Mutating a minibinder against a YciI family protein

The target was a YciI family protein from Pseudonocardia.

Target sequence: MEFVLTIVGDDDAYRALDEETGKEMYAGHIAFMDEAKAAGVAIPYSAELAPPSTARTLGADGTVTDGPFAETKEQLGGFYVLEVGTIDEAVEWARKIPLLPSDRIEVRPAK

Starting binder sequence: SSNARLLSYILRILEKRTGKQLMENPEGIDIVFSFFIEDADDDDQEIIDLYDALRKATDDDEIERLFQQLKKAVKERLAAQ

Predicted structure:
């Protein structure tokens, strides 16, 4: 079963990271993906997203506006798709992802 | 400091693999080592030298020997933090 792990956080806090902390965060994501691979947990897709300012939003009426849909400080920063048996397993894997204090991970089953 | 965190991530990778498995797909750990080397001090030099030797090794027995030496050195360095 596939679960989407959505990483949401304060974009300003992420951009304010010093280089050392940024490298540690990236190294932590590498370690997470390596650990999943070693355990036979598939990660079919993942991405770190470009800044929210690069987004375009398409409305149901076909209009396109600049920027992300949500006008909050908490923005989608990236995601993983994990293949595991249960949502509890997916949450246990999500604990291994490095997070800033403002980050949250939403775990949702894919249909 | 920052090297302690990077060492912990290196150890997480090493603990889940054999030397052969690691050298079949070294791209991730190569990146983490590149960060580690940038801030390394004299006490980290053994780890750097072991990883360099491991990356150059082609014999399976030497790969596994160097891999076990590297894992031990990382554990000892981390425990000393």
């Amino acid at each position: 079963m596939e679960f989407v792990l959505t990483i949401v956080g304060d974009d300003d806090a992420y951009r304010a990271l010093d280089e050392e902390t940024g490298k540690e965060m990236y190294a932590g994501h590498i370690a997470f993906m390596d650990e999943a691979k070693a355990a036979g947990v598939a990660i079919p897709y993942s991405a770190e997203l470009a800044p929210p300012s690069t987004a375009r939003t398409l409305g149901a009426d076909g209009t396109v506006t600049d920027g992300p849909f949500a006008e909050t400080k908490e923005q989608l920063g990236g995601f993983y798709v994990l293949e595991v048996g249960t949502i509890d397993e997916a949450v246990e894997w999500a604990r291994k992802i490095p997070l800033l204090p403002s980050d949250r991970i939403e775990v949702r089953p894919a249909k | 400091s920052s090297n302690a965190r990077l060492l912990s991530y290196i150890l997480r990778i090493l603990e889940k693999r054999t030397g052969k498995q690691l050298m079949e797909n070294p791209e991730g750990i190569d990146i983490v080592f590149s960060f580690f080397i940038e801030d390394a001090d004299d006490d980290d030099q053994e780890i750097i030298d072991l990883y360099d030797a491991l990356r150059k090794a082609t014999d399976d027995d030497e790969i596994e020997r160097l891999f076990q030496q590297l894992k031990k050195a990382v554990k000892e360095r981390l425990a000393a933090q």

All structures and outcomes described here were computed, and none was measured.

Round 1. Predicted engagement of the target by the N25E variant intensified relative to the starting design. Asn25, in a binder loop, had only grazed the target's Lys37, whereas the glutamate formed a salt bridge with it. Placing a negative charge within reach of the lysine's positive one probably accounted for the gain. The variant became the current lead.

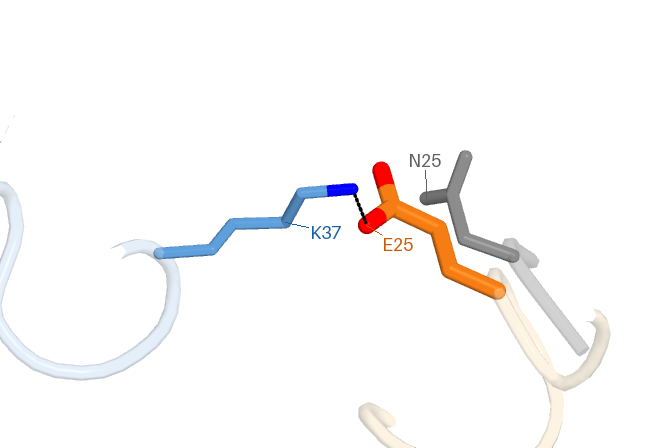
N25E beside the target's Lys37, with the old side chain in gray, the new one in orange and target residues in blue. Only one of the repeated predictions is pictured each time, with dashes for its possible hydrogen bonds; the text follows the consensus of the predictions, so the two can differ.

Round 2. Mutation F35E greatly diminished predicted binding. Phe35, on the binder's helix 3, had rested against the target's Lys23 and Tyr26. With glutamate there, the complex could not be modelled reliably, so no new contacts could be read. A phenyl ring suits both a neighboring aromatic ring and the hydrocarbon stem of a lysine, and the chance of a charge pair with Lys23 apparently did not make up for losing it. The current lead kept Phe35.

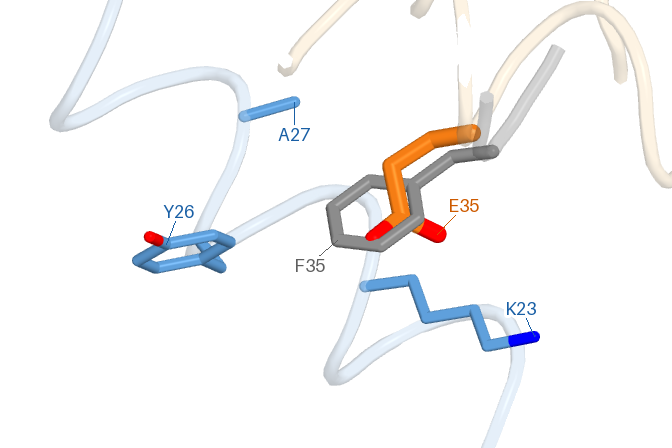
F35E with the target's Lys23, Tyr26 and Ala27.

Round 3. Predicted binding by the K16A and R17Y double variant surpassed that of the current lead. On binder helix 1, Ala16 lay against the target's Glu35, as the lysine had. In the following loop, Arg17 had made a salt bridge to the target's Asp34 and touched Ala38. Tyr17 kept the Ala38 contact, laid its ring against Asp34 and hydrogen-bonded to it. The binder's Arg12 also gained close contact with the target's Ala31 and Glu35. A ring that both covers surface and donates a hydrogen bond may have suited this spot, and the smaller residue at 16 may have left Arg12 room to settle, but their shares could not be separated. Both mutations were carried forward.

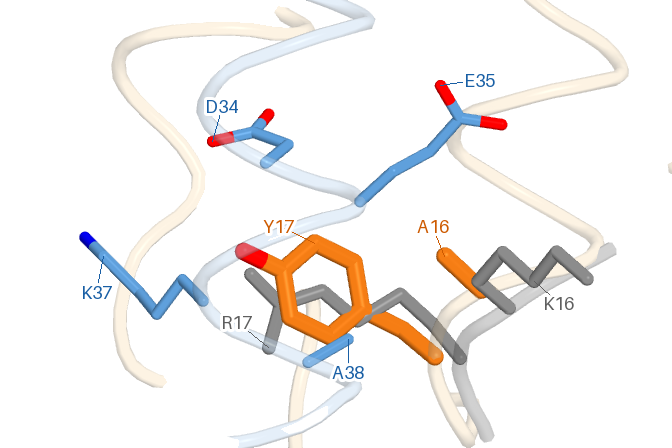
K16A and R17Y with the target's Asp34, Glu35, Lys37 and Ala38.

Round 4. Against the current lead, Y9W was predicted to lose on binding by a wide margin. Tyr9, on binder helix 1, had covered the target's Ala27, Gly28 and Ala31, whose minimal side chains let a ring lie close to the helix. Tryptophan kept those contacts, reached Pro98 and hydrogen-bonded to the backbone of the target's Glu24. However, the binder's Arg12 lost its contact with Ala31. The larger ring may have disturbed its neighbor, though the contacts alone did not explain so large a drop. Tyr9 stayed.

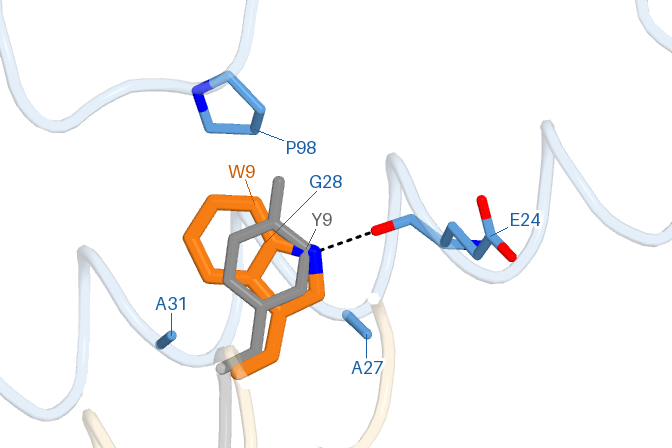
Y9W with the target's Glu24, Ala27, Gly28, Ala31 and Pro98.

Round 5. Introducing R12N gave a steep decline in predicted binding. From binder helix 1, Arg12 had lain along the target's Ala31 and Glu35, formed a salt bridge with Glu35 and donated a hydrogen bond to the backbone of Lys96. Asparagine only skimmed Glu35, and the binder's Tyr17 lost its hydrogen bond to Asp34 as well. A short, neutral amide presumably had neither the reach nor the charge to do the arginine's several jobs. The mutation was dropped.

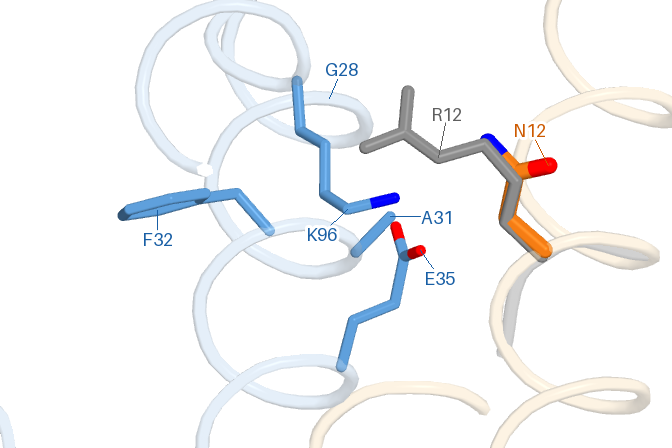
R12N with the target's Gly28, Ala31, Phe32, Glu35 and Lys96.

Round 6. With I13L and E38M together, modelled engagement of the target waned sharply. Leu13, on binder helix 1, met the target's Ala31 and Asp34 just as isoleucine had. On helix 3, Met38 gave up the glutamate's salt bridge to the target's Lys23 and scarcely reached that residue. Elsewhere the binder gained contacts from Arg12 to Lys96 and from Phe35 to Ala27, but lost those from Arg12 to Ala31 and from Ile31 to Tyr26, along with Tyr17's hydrogen bond to Asp34. Either the missing charge pair or the altered branching at position 13 could have been responsible. Neither mutation was kept.

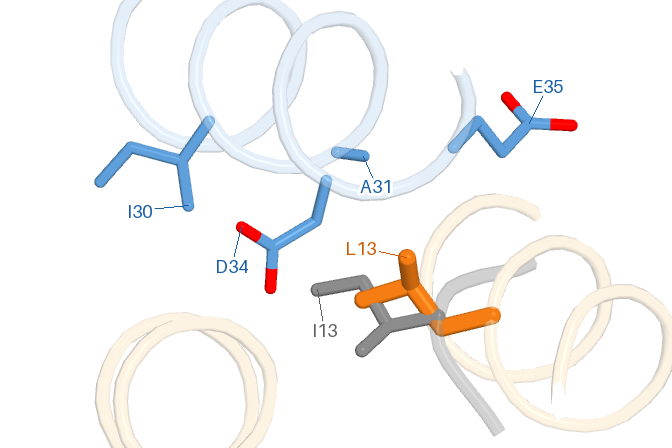
I13L with the target's Ile30, Ala31, Asp34 and Glu35.

Round 7. Mutations Y9F and V32L together diminished predicted binding. Phe9 still covered the target's Ala27, Gly28 and Ala31, and Leu32, on binder helix 3, retained the valine's contacts with the target's Ala27 and Ile30. The losses appeared elsewhere: binder Leu6 left the target's Glu24, and Tyr17 no longer hydrogen-bonded to Asp34. Removing a hydroxyl and adding a carbon were both modest changes, but one or both may have shifted how the binder sat. The current lead was unchanged.

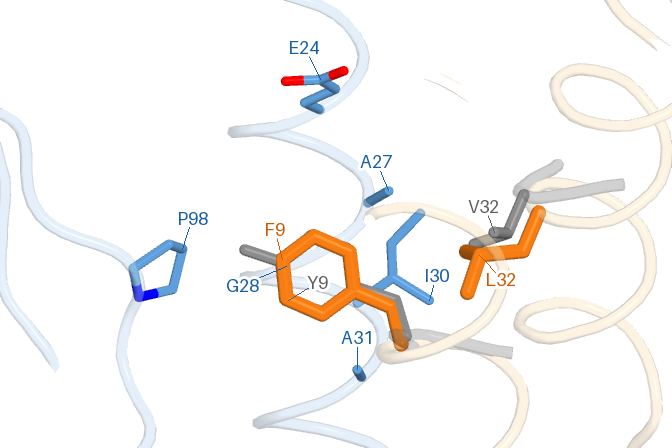
Y9F and V32L with the target's Glu24, Ala27, Gly28, Ile30, Ala31 and Pro98.

Round 8. Predicted binding by the Y9N and I29Y variant trailed far behind that of the current lead. Asn9 hydrogen-bonded to the backbone of the target's Glu24 and still touched Ala27, but left Gly28 and Ala31 uncovered. On binder helix 3, Ile29 had made only marginal contact with the target's Asp34, and Tyr29 made no consistent contact with the target. Loss of the ring at position 9 was a plausible cause, although an effect of Tyr29 on the binder's own fold could not be excluded. Both mutations were discarded.

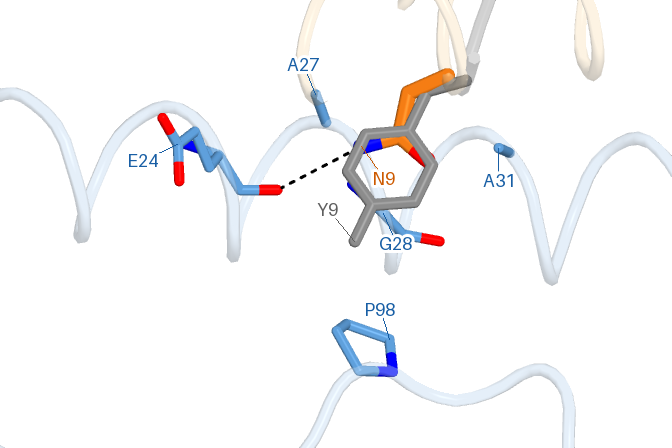
Y9N with the target's Glu24, Ala27, Gly28, Ala31 and Pro98.

Round 9. Against the current lead, A16G was expected to lose on binding. The binder's Ala16 had sat against the target's Glu35, while glycine came only faintly into contact with Ala38. The contact between binder Arg12 and Ala31 disappeared, as did the hydrogen bond from Tyr17 to Asp34. Glycine removed a methyl group from the interface and tends to loosen helices, so it may have unsettled the end of helix 1 and the residues around it. Ala16 was retained.

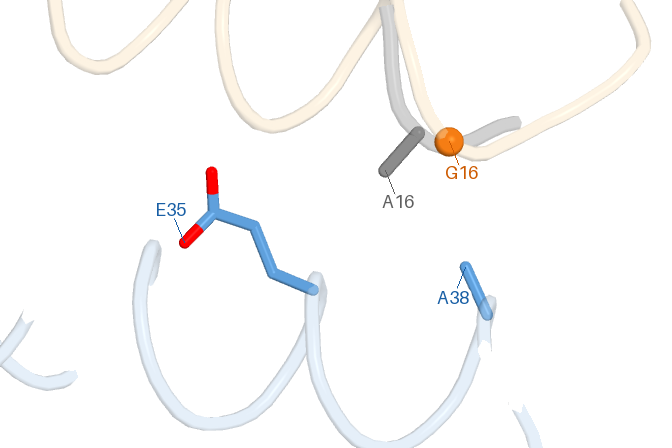
A16G with the target's Glu35 and Ala38.

Round 10. Introducing R12Y and G28L produced a large decline in predicted binding. No dependable arrangement of the complex emerged, so the new side chains' contacts were unknown. Tyrosine could not have reproduced binder Arg12's salt bridge to the target's Glu35. Leucine added bulk on binder helix 3, where Gly28 had just brushed the target's Ile30 and Asp34. The arginine's removal fitted the result of round 5, but this pair did not isolate either mutation, and both were set aside.

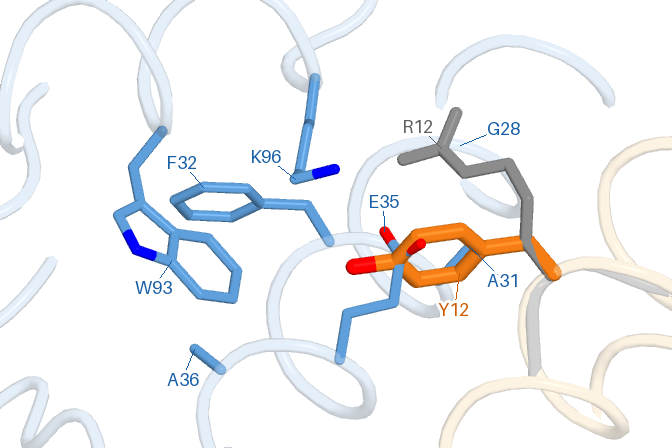
R12Y, with the variant laid onto the earlier design's pose, beside the target's Gly28, Ala31, Phe32, Glu35, Ala36, Trp93 and Lys96.

Round 11. Computed engagement of the target by the R5W and Y17R variant waned greatly. Trp5, on binder helix 1, leaned on the target's Glu24 as arginine had, but without a positive charge to complement it. Arg17 recovered its salt bridge to Asp34 and kept touching Ala38, at the cost of the ring's contact with Asp34. The binder also lost the contacts from Arg12 to Ala31 and from Ile31 to Tyr26. This was consistent with tyrosine helping in round 3, though R5W could equally have caused the drop. The current lead kept Arg5 and Tyr17.

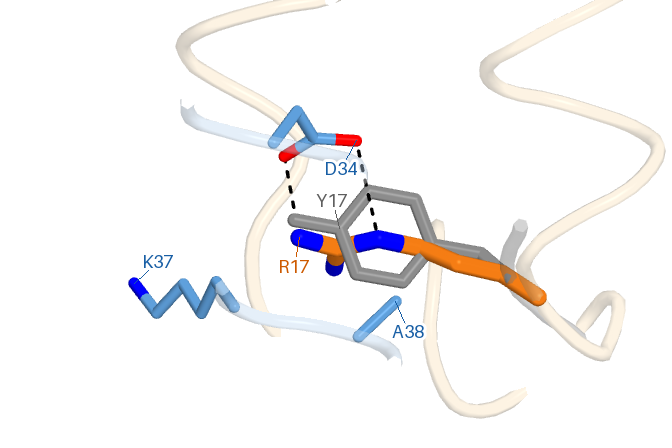
Y17R with the target's Asp34, Lys37 and Ala38.

Round 12. Mutations A16N and F35Y together strongly diminished modelled binding. The binder's Asn16 contacted the target's Ala38 instead of Glu35, and Arg12 again came away from Ala31. Binder Tyr35 met the target's Lys23 and Tyr26 much as phenylalanine had. Asparagine is less favorable in a helix than alanine, and the added hydroxyl at 35 may have been awkward to accommodate, but the small contact changes did not show which mattered. Neither mutation was adopted.

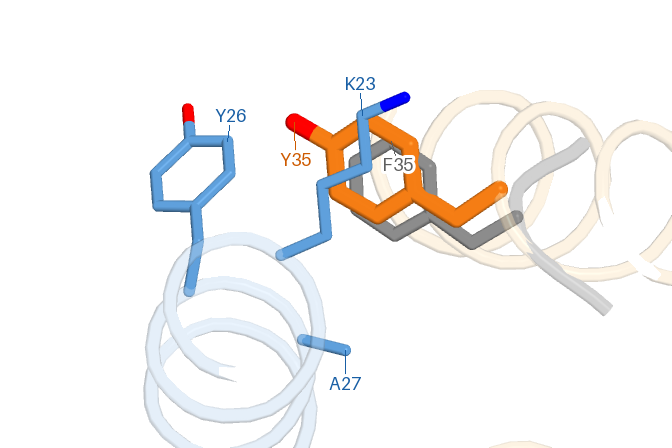
F35Y with the target's Lys23, Tyr26 and Ala27.

Round 13. Predicted binding by the R12A and D39E variant fell far short of that of the current lead. Binder Ala12 hardly reached the target's Glu35, forfeiting the salt bridge, the Ala31 contact and the hydrogen bond to the Lys96 backbone. Tyr17's hydrogen bond to Asp34 went too. On binder helix 3, Glu39 left a negative charge near the target's Glu20, as aspartate had. The resemblance to round 5 made the missing arginine the likelier cause, without ruling out D39E. The current lead stood.

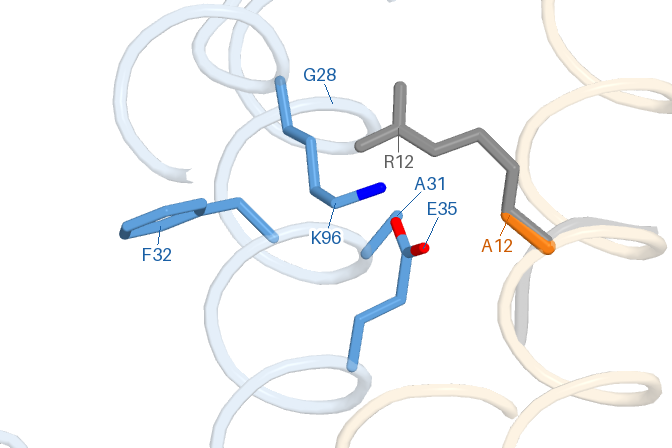
R12A with the target's Gly28, Ala31, Phe32, Glu35 and Lys96.

Round 14. Against the current lead, L6R was predicted to lose heavily on binding. Leu6, on binder helix 1, had pressed against the target's Glu24. Arginine made only glancing contact with Glu20, Lys23 and Glu24, and formed no salt bridge despite the two acids. The position seemed to favor a compact nonpolar group against the glutamate's stem over a long, flexible, charged one. Leu6 stayed.

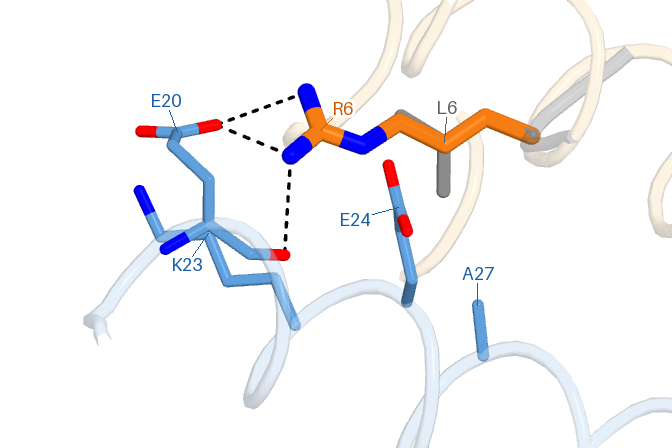
L6R with the target's Glu20, Lys23, Glu24 and Ala27.

Round 15. Introducing E38D gave no real shift in predicted binding. The aspartate on binder helix 3 preserved the salt bridge to the target's Lys23 despite being one carbon shorter. The flexible lysine could presumably meet either acid, so side-chain length mattered little here. With nothing gained, the current lead kept Glu38.

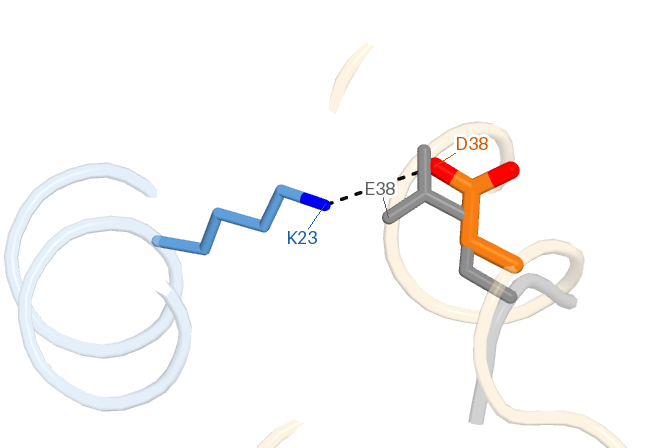
E38D with the target's Lys23.

Round 16. Predicted engagement of the target by the E25N variant intensified. This reversed round 1, yet the restored asparagine behaved differently from the original. It now lay against the target's Lys37 and hydrogen-bonded to it, replacing the glutamate's salt bridge. The binder had acquired Ala16 and Tyr17 in the meantime, and the starting design's Arg17 had held a positive charge near Lys37. Glutamate may have been useful in offsetting that charge, with a close-fitting neutral amide preferred once it was gone. The variant became the current lead.

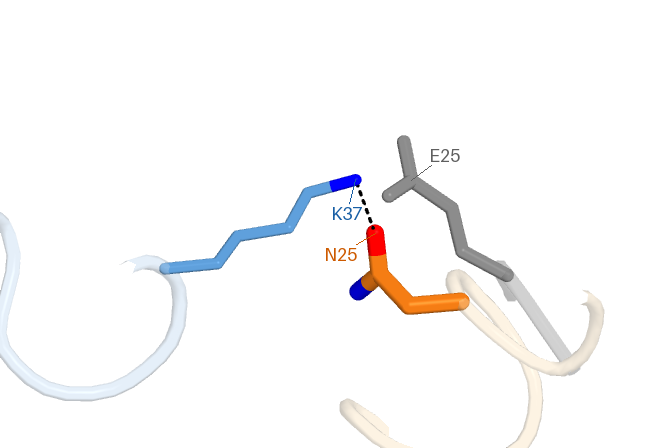
E25N with the target's Lys37.

Round 17. Mutation I29D severely diminished predicted binding. Ile29, on binder helix 3, had been only at the fringe of the target's Asp34, yet the variant yielded no trustworthy model of the complex. So slight a contact did not explain the result. The isoleucine may have supported the binder's own fold, or the new acid may have been repelled by Asp34. Ile29 was kept.

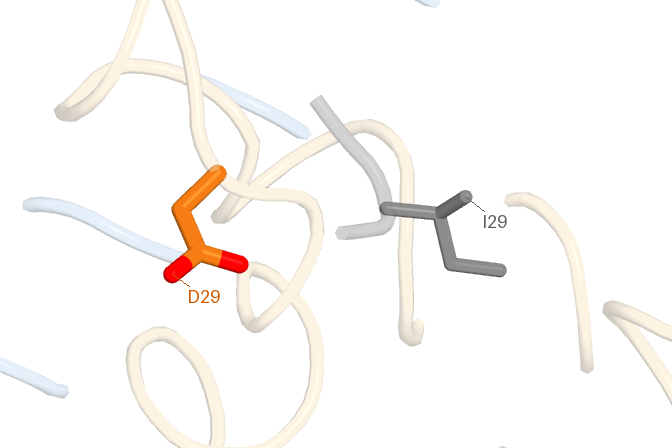
I29D, with the variant laid onto the earlier design's pose and no target residue close enough to be drawn.

Round 18. Predicted binding by the G28L variant lagged well behind that of the current lead. Where the binder's Gly28 had lightly touched the target's Ile30 and Asp34, leucine made full contact with both, and Tyr17 gained a hydrogen bond to the Asp34 backbone. These added contacts did not explain the loss. The gap may have been too narrow to take a large side chain without strain, which might also have contributed in round 10. The mutation was not kept.

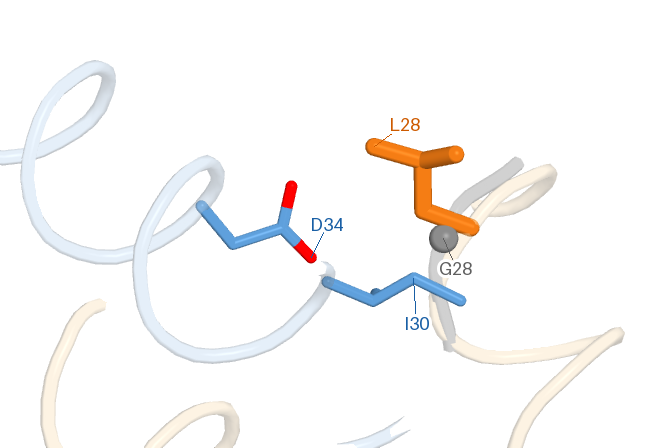
G28L with the target's Ile30 and Asp34.

The best design was the lead from round 16, which differed from the start only by K16A and R17Y. It had a confidently modelled interface and was predicted to bind far better than the starting design.

Final binder sequence: SSNARLLSYILRILEAYTGKQLMENPEGIDIVFSFFIEDADDDDQEIIDLYDALRKATDDDEIERLFQQLKKAVKERLAAQ

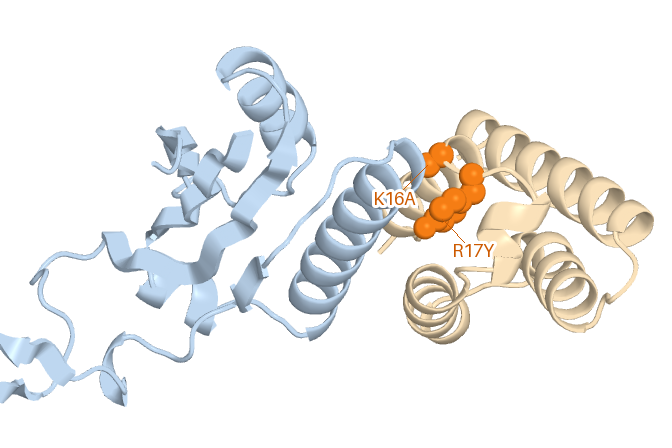
The whole final complex, with the target in pale blue, the binder in pale orange and the side chains that differ from the start as orange spheres.

For this target, the predictions favored a binder that covered the helical face from Lys23 to Ala38 with closely fitted side chains. On binder helix 1, that meant arginine at 12 to reach the target's Glu35 and Lys96 backbone, tyrosine at 9 over Ala27, Gly28 and Ala31, and leucine at 6 against Glu24. Alanine at 16 with tyrosine at 17 suited the stretch from Asp34 to Ala38, and in their presence asparagine at 25 was preferred for Lys37. On binder helix 3, the predictions favored phenylalanine at 35 against the target's Lys23 and Tyr26, either acid at 38 for Lys23, glycine at 28 and isoleucine at 29. The binder's Ile13, Ile31 and Val32 supplied nonpolar contact around the target's Ala27, Ile30 and Ala31, but none was tested alone.

The predictions disfavored replacing binder Arg12, putting the tested charges in place of nonpolar residues at 6, 29 or 35, using glycine at 16, and adding bulk at 9 or 28. Extra contacts did not guarantee better predicted binding, and the preferred residue at a position could change with its neighbors.